Mutations in a helical minibinder directed at a Prevotellaceae HNH endonuclease

The starting design was a 63-residue minibinder with two helices, both lying against a largely helical face of an HNH endonuclease from Prevotellaceae. All structures and binding outcomes described here were predicted by computation, not measured.

Target sequence: MKFREVCPKRSSDVVERTNYRDYRDCLRADFNNRCGYCNDLDAPRKEYFEIDHLVPQKIMVKKKNNDYQNLVYACHSCNNAKRKKWPSGDENVPIVGDEGWIDPCSEEYDKQFSRDYKGNIIPLTPIGKWMFDNLKLYKPQHSILWNLEQIKLMKKRLNEKIPENKDNAPFLFKILSLFQKYDEVLDKFFQS

Starting binder sequence: MIDDEDIKELMHYLENLKEKLKKFKKSRNRSSYDRSSSSSSDSSEEIIKILDELEELIKDLLK

Computed backbone of the complex, before any changes:
Amino acid sequence: MKFREVCPKRSSDVVERTNYRDYRDCLRADFNNRCGYCNDLDAPRKEYFEIDHLVPQKIMVKKKNNDYQNLVYACHSCNNAKRKKWPSGDENVPIVGDEGWIDPCSEEYDKQFSRDYKGNIIPLTPIGKWMFDNLKLYKPQHSILWNLEQIKLMKKRLNEKIPENKDNAPFLFKILSLFQKYDEVLDKFFQS
Amino acid sequence: MIDDEDIKELMHYLENLKEKLKKFKKSRNRSSYDRSSSSSSDSSEEIIKILDELEELIKDLLK
């Protein structure tokens, strides 16, 4: 399956901010409310999303800390796993052999991964494998969150079909009632 | 009318989620005892119970 439906694009008309943290809302929008690396939605976990510097701050020489084109909206897991890893040590050289980072805003990123029928992220290329290992994309949360998203989409479809299926309406209301309990338990799960 | 394809697709995702949550709970118990065992473990158990109820309702619809 496709890894992601939409390649994120950094807006060219962003008002310059001195503090890169002030770009959070712009980055969230440009990344479609998803982690640039793992593609997970930030709901229900948006408090765990951070701003990552693609070229790490420690590696920068000429790049500025507030360079919007170097920022990635990322979940805590991907940001923490990536840390300061930059195999070349040179801000201008993102890849050495099969090691390094493809910018999530590049369509080339889409060629690195797929998902299997259970929602596991599958690396497709040698550099995709390197990024998979170094972002720890094998963590169970990624496939769990993917299946939660699919169930949420199915819940939406079922809800839209209630007017068309009056004979099944009492059953559909039971299912939606259980989904309401499910949503409440999910909120607790993600708060812990 | 609810499509059989939609029902099968929903069952697929429910089964995937149950499998993943069982593995997640097992992995978590192994790595730390817990301090958080009553909150986090209970939540995944509750989700699995709700998924079991959903599957039973869906089976009844398919009959």

Residues numbered up to 63 below belong to the binder, and those above 100 to the target. Binder helix 1 laid Leu10, Tyr13, Leu14 and Leu17 against a surface including Ile151 and Met154, with polar contacts to Tyr117, Lys118, Asn147 and Arg157 alongside. Helix 2 followed a hydrophobic strip from Phe189 to Phe171. Each variant was made from, and compared with, the best design at that point, termed the reference.

The first variant, S40H with L61F, scored above the starting design and became the reference. In helix 2, Ser40 had only grazed Phe189 and Ser192, whereas histidine packed against both and hydrogen-bonded to Ser192. Near the binder's C terminus, Phe61 kept the leucine's contact with Phe171 and also reached Asn168. Larger rings may have covered the ends of the strip better, although the contribution of each mutation was not separated.

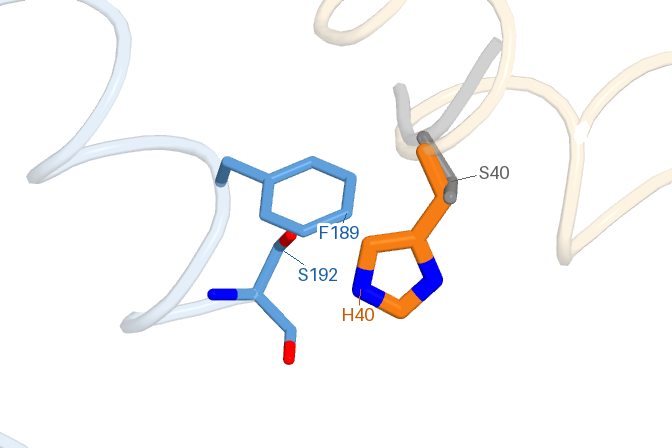
S40H beside target Phe189 and Ser192, with the old side chain gray, the new one orange and target residues blue. Here and below, any dashes link polar atoms that lie close in one sampled model; the description keeps to bonds found in a majority of the models.

M1L with L57F was expected to reduce affinity greatly and was discarded. The N-terminal residue remained peripheral. In helix 2, Leu57 had nestled against Phe171, Lys174 and Ile175, but phenylalanine made no persistent target contact. The binder shifted, and His40 and Ser43 lost Phe189, suggesting that the rigid ring fitted poorly in the leucine's place.

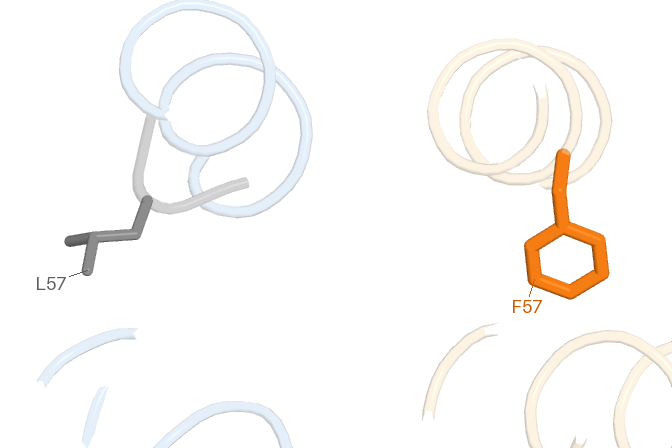
L57F, with the old binder laid onto the new pose and no target residue near enough to be drawn.

For N16R with E19D, both in helix 1, predicted affinity was much lower, and the reference stood. Arg16 preserved the hydrogen bond to the Tyr117 backbone but lost the asparagine's packing and hydrogen bond with Asn147. The shorter Asp19 did not maintain the glutamate's salt bridge to Lys118, and His12 also came away from Tyr117. This polar cluster probably depended on side chains of suitable length.

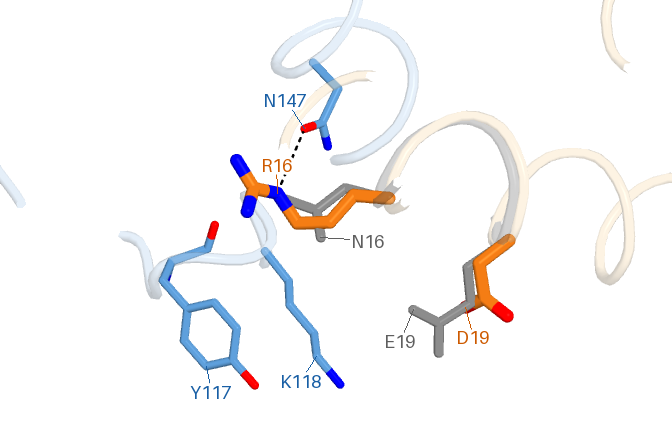
N16R and E19D with target Tyr117, Lys118 and Asn147.

E46Y with L57W scored far below the reference and was not kept. Tyr46, in helix 2, packed against Val185 as glutamate had. Trp57 still touched Phe171 and Lys174 but lost Ile175. This again suggested a site too confined for an aromatic ring, though the loss of negative charge at position 46 may also have mattered.

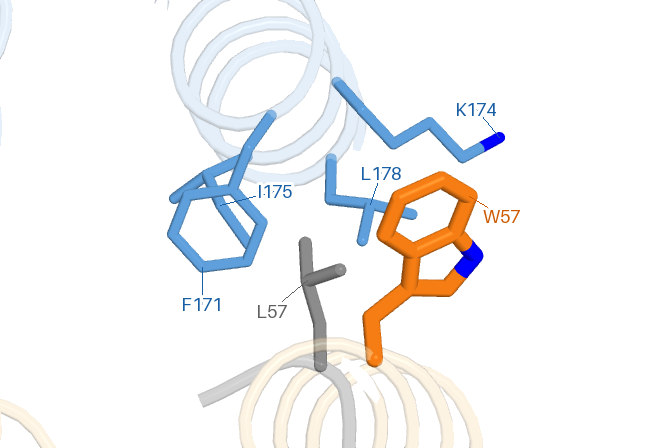
L57W with target Phe171, Lys174, Ile175 and Leu178.

L54M alone was predicted to be advantageous and was carried forward. Within the hydrophobic face of helix 2, methionine retained the leucine's contacts with Ile175, Leu178 and Phe179 and added Tyr182. Nearby, Ile47 regained an earlier contact with Tyr182, while Ile50 exchanged Val185 for Leu178. A longer, unbranched side chain plausibly adapted better to this nonpolar surface.

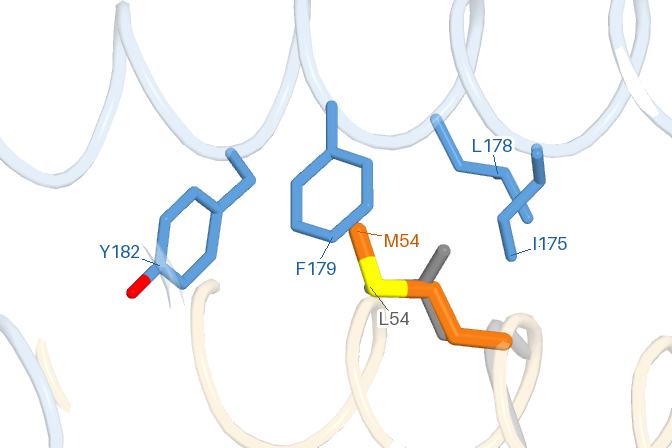
L54M with target Ile175, Leu178, Phe179 and Tyr182.

Y13M with F24M, in helix 1, gave lower predicted affinity and was set aside. Met13 kept Gln150, Ile151 and Met154 but lost the tyrosine's contact with Trp146, while Met24 kept Phe189 and added Ile144. The hydrogen bonds from His12 to Tyr117 and from Asn16 to Asn147 disappeared. The broad tyrosine ring may have helped seat the helix, but either mutation could have been responsible.

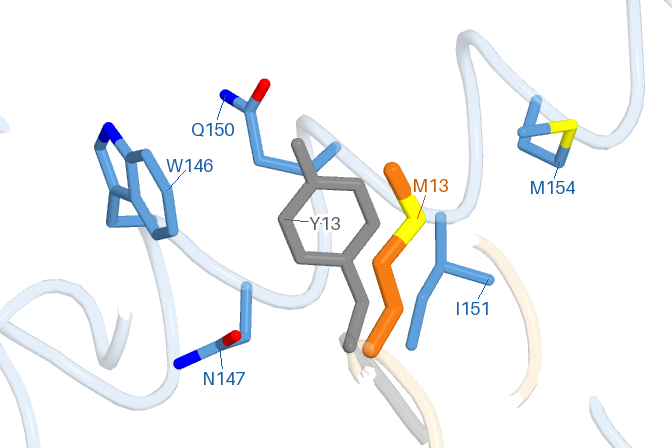
Y13M with target Trp146, Asn147, Gln150, Ile151 and Met154.

L21S with S43D was predicted to be severely damaging and was dropped. Leu21, in helix 1, had no consistent target contact in this reference, and serine there gained a hydrogen bond to Tyr182. Asp43, in helix 2, packed against Phe189 as serine had. Contacts rearranged along helix 1, with Leu14 losing Ile151. Removing a leucine that supported the fold, or placing a charge against an aromatic ring, may have outweighed the new bond.

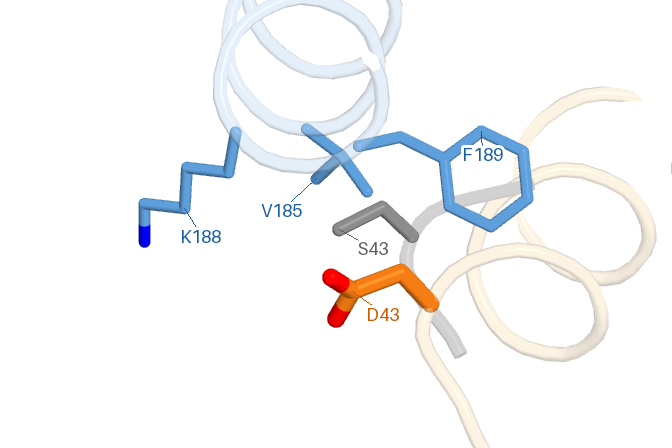
S43D with target Val185, Lys188 and Phe189.

L57W with F61M scored below the reference, which was retained. Trp57 once more lacked the Ile175 contact, and Met61 held Phe171 but no longer reached Asn168. A new salt bridge between Glu53 and Lys174 apparently did not compensate for poorer packing at the end of helix 2.

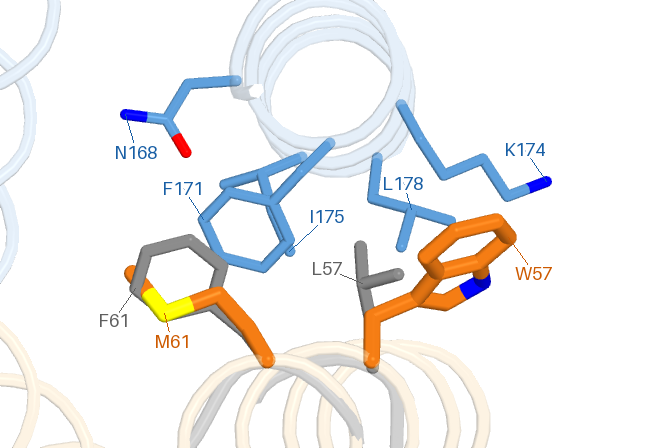
L57W and F61M with target Asn168, Phe171, Lys174, Ile175 and Leu178.

E9Q with E19R left predicted affinity essentially unchanged and was not adopted. Gln9 gave up the glutamate's packing against Met154 and salt bridge to Arg157, and Arg19 gave up the bridge to Lys118. These helix 1 ion pairs therefore seemed dispensable, as solvent-exposed ones often are. By inference, the earlier N16R and E19D penalty probably owed more to position 16.

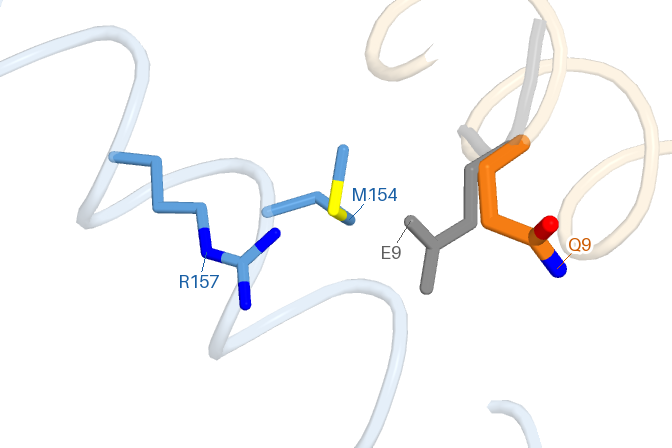
E9Q with target Met154 and Arg157.

I7L with L14M was expected to enhance affinity and became the new reference. Both helix 1 positions kept their partners, Phe171 for residue 7 and Ile151 for residue 14. Elsewhere, Leu10 gained Ile151 and Leu21 gained Phe189, while Glu9 lost its salt bridge. The benefit may have come from subtle repacking, and it could not be assigned to either mutation alone.

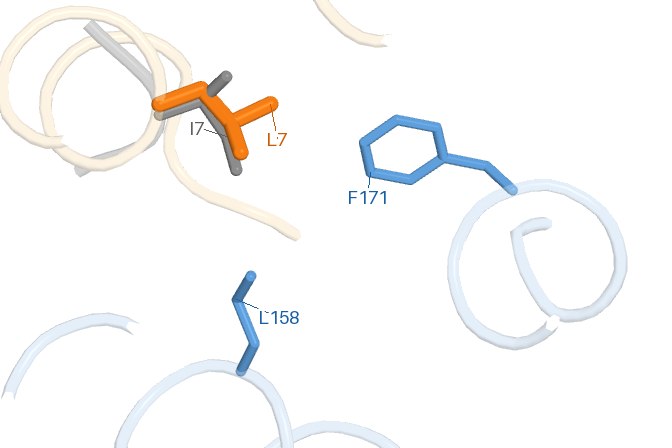
I7L with target Leu158 and Phe171.

With N16W, predicted affinity was lower, so asparagine was retained. Tryptophan packed against Tyr117 and Lys118 but formed neither of the asparagine's hydrogen bonds, to the Tyr117 backbone and to Asn147. The Glu19 salt bridge also broke. Like arginine, tryptophan lost Asn147, suggesting that this site suited a compact amide able to bond in both directions.

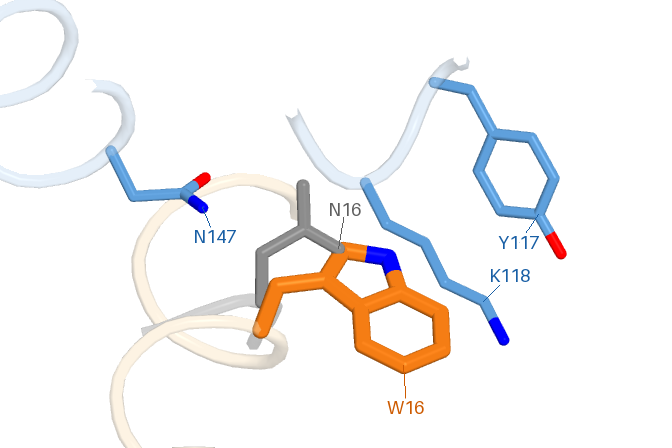
N16W with target Tyr117, Lys118 and Asn147.

I47L was predicted to be tolerated, without a gain that warranted keeping it. Leucine occupied the same helix 2 site against Tyr182, Val185, Leu186 and Phe189, although Ile50 lost Leu178. Hydrophobic volume seemed to matter more here than the position of the branch.

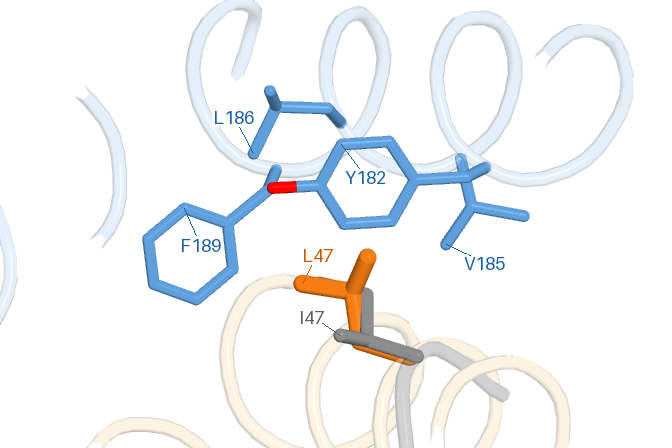
I47L with target Tyr182, Val185, Leu186 and Phe189.

L21P was expected to reduce affinity and was not taken forward. Proline lost the leucine's contact with Phe189, and neighboring Lys20 stopped packing against Ser143. Lacking a backbone amide hydrogen, proline may also have distorted helix 1.

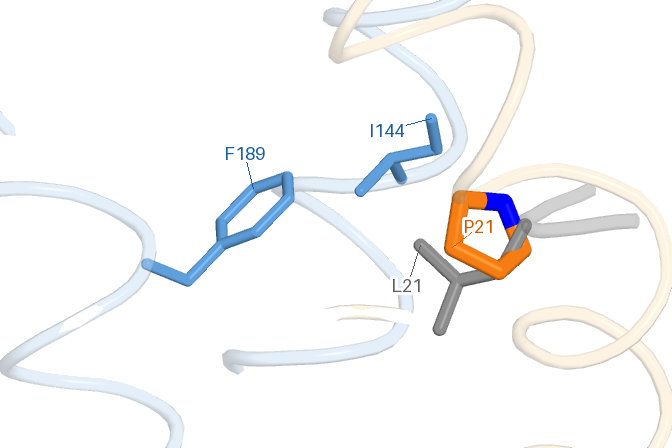
L21P with target Ile144 and Phe189.

M1H scored level with the reference, and methionine stayed. Both residues hydrogen-bonded to Asn165 through the backbone, which probably explained why the side chain mattered little at this terminus.

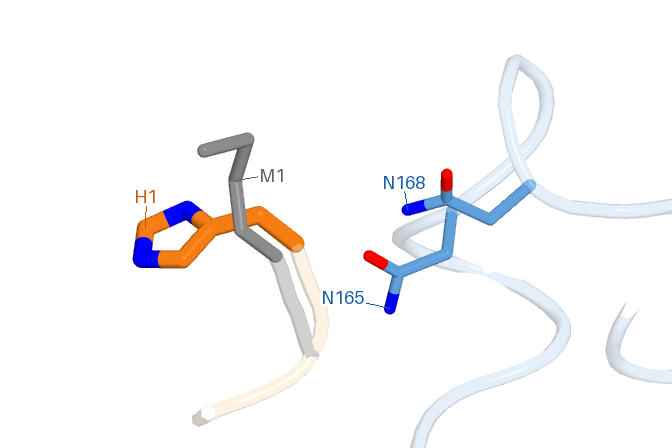
M1H with target Asn165 and Asn168.

K23E with S44A made no appreciable difference to predicted affinity, and the reference was unchanged. In helix 1, Lys23 had no lasting target contact and glutamate only brushed Pro140. In helix 2, serine and alanine alike merely skimmed Phe189. Both positions appeared too peripheral to matter much.

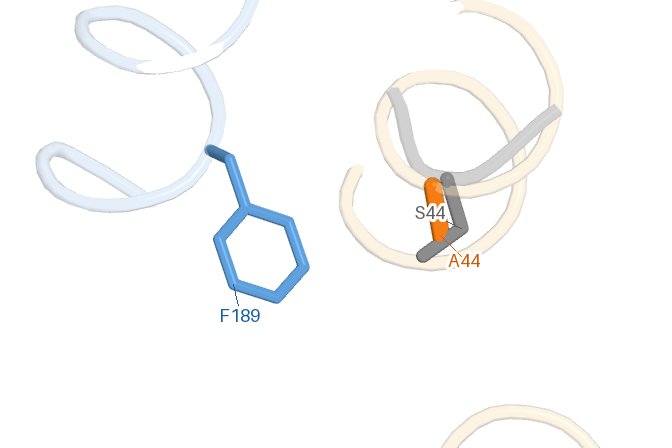
S44A with target Phe189.

L21N with E53P scored well below the reference, by a large margin, and was rejected. Asn21 lost Phe189. Pro53 still touched Leu178, as glutamate had, but Ile47 lost Phe189 and Met54 lost Tyr182, consistent with proline disturbing helix 2. As in the other variants replacing Leu21, Leu17 gained contacts with Ile144 and Asn147, hinting that Leu21 helped position helix 1.

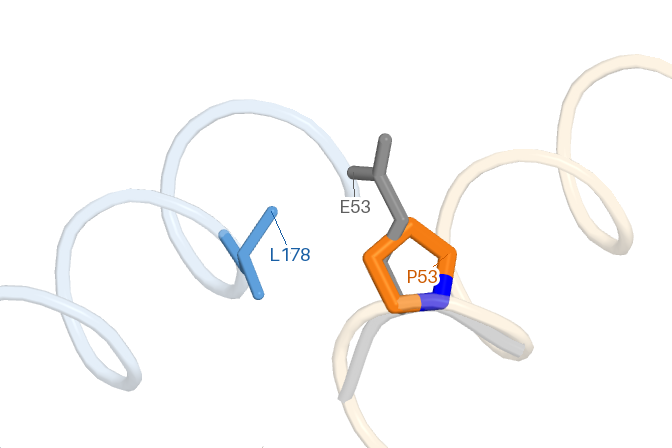
E53P with target Leu178.

The best design overall carried I7L, L14M, S40H, L54M and L61F. It scored far above the starting design, with a confidently predicted interface, although His40 was no longer among its persistent contacts.

Final binder sequence: MIDDEDLKELMHYMENLKEKLKKFKKSRNRSSYDRSSSSHSDSSEEIIKILDEMEELIKDFLK

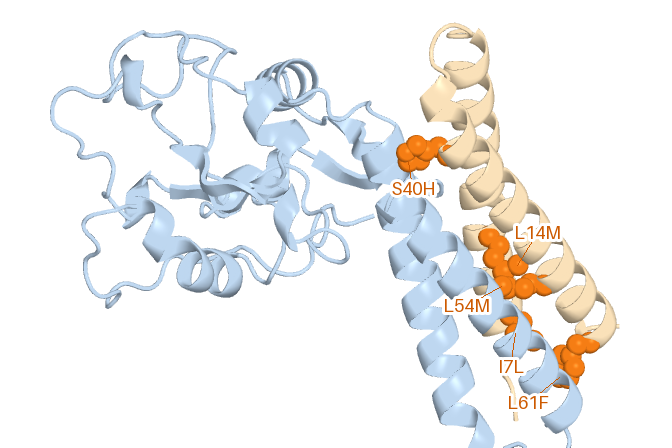
The final complex, with the target pale blue, the binder pale orange and side chains differing from the start shown as orange spheres.

The predictions favored closely fitted nonpolar side chains along the target's strip from Phe171 to Phe189: isoleucine or leucine at binder position 47, methionine at 54, leucine at 57 and, on evidence from paired mutations, phenylalanine at 61. On helix 1, they favored leucine at 7, 10 and 21, tyrosine at 13 and methionine at 14, although Leu10 was never varied and Leu7, Tyr13 and Met14 were tested only in pairs. The clearest polar preference was for Asn16, linking the target's Tyr117 backbone to Asn147. The salt bridges from positions 9 and 19 appeared optional, and positions 1, 23 and 44 accepted some change. The predictions argued against aromatic rings at 57, bulky residues at 16, polar residues at 21 and proline within either helix.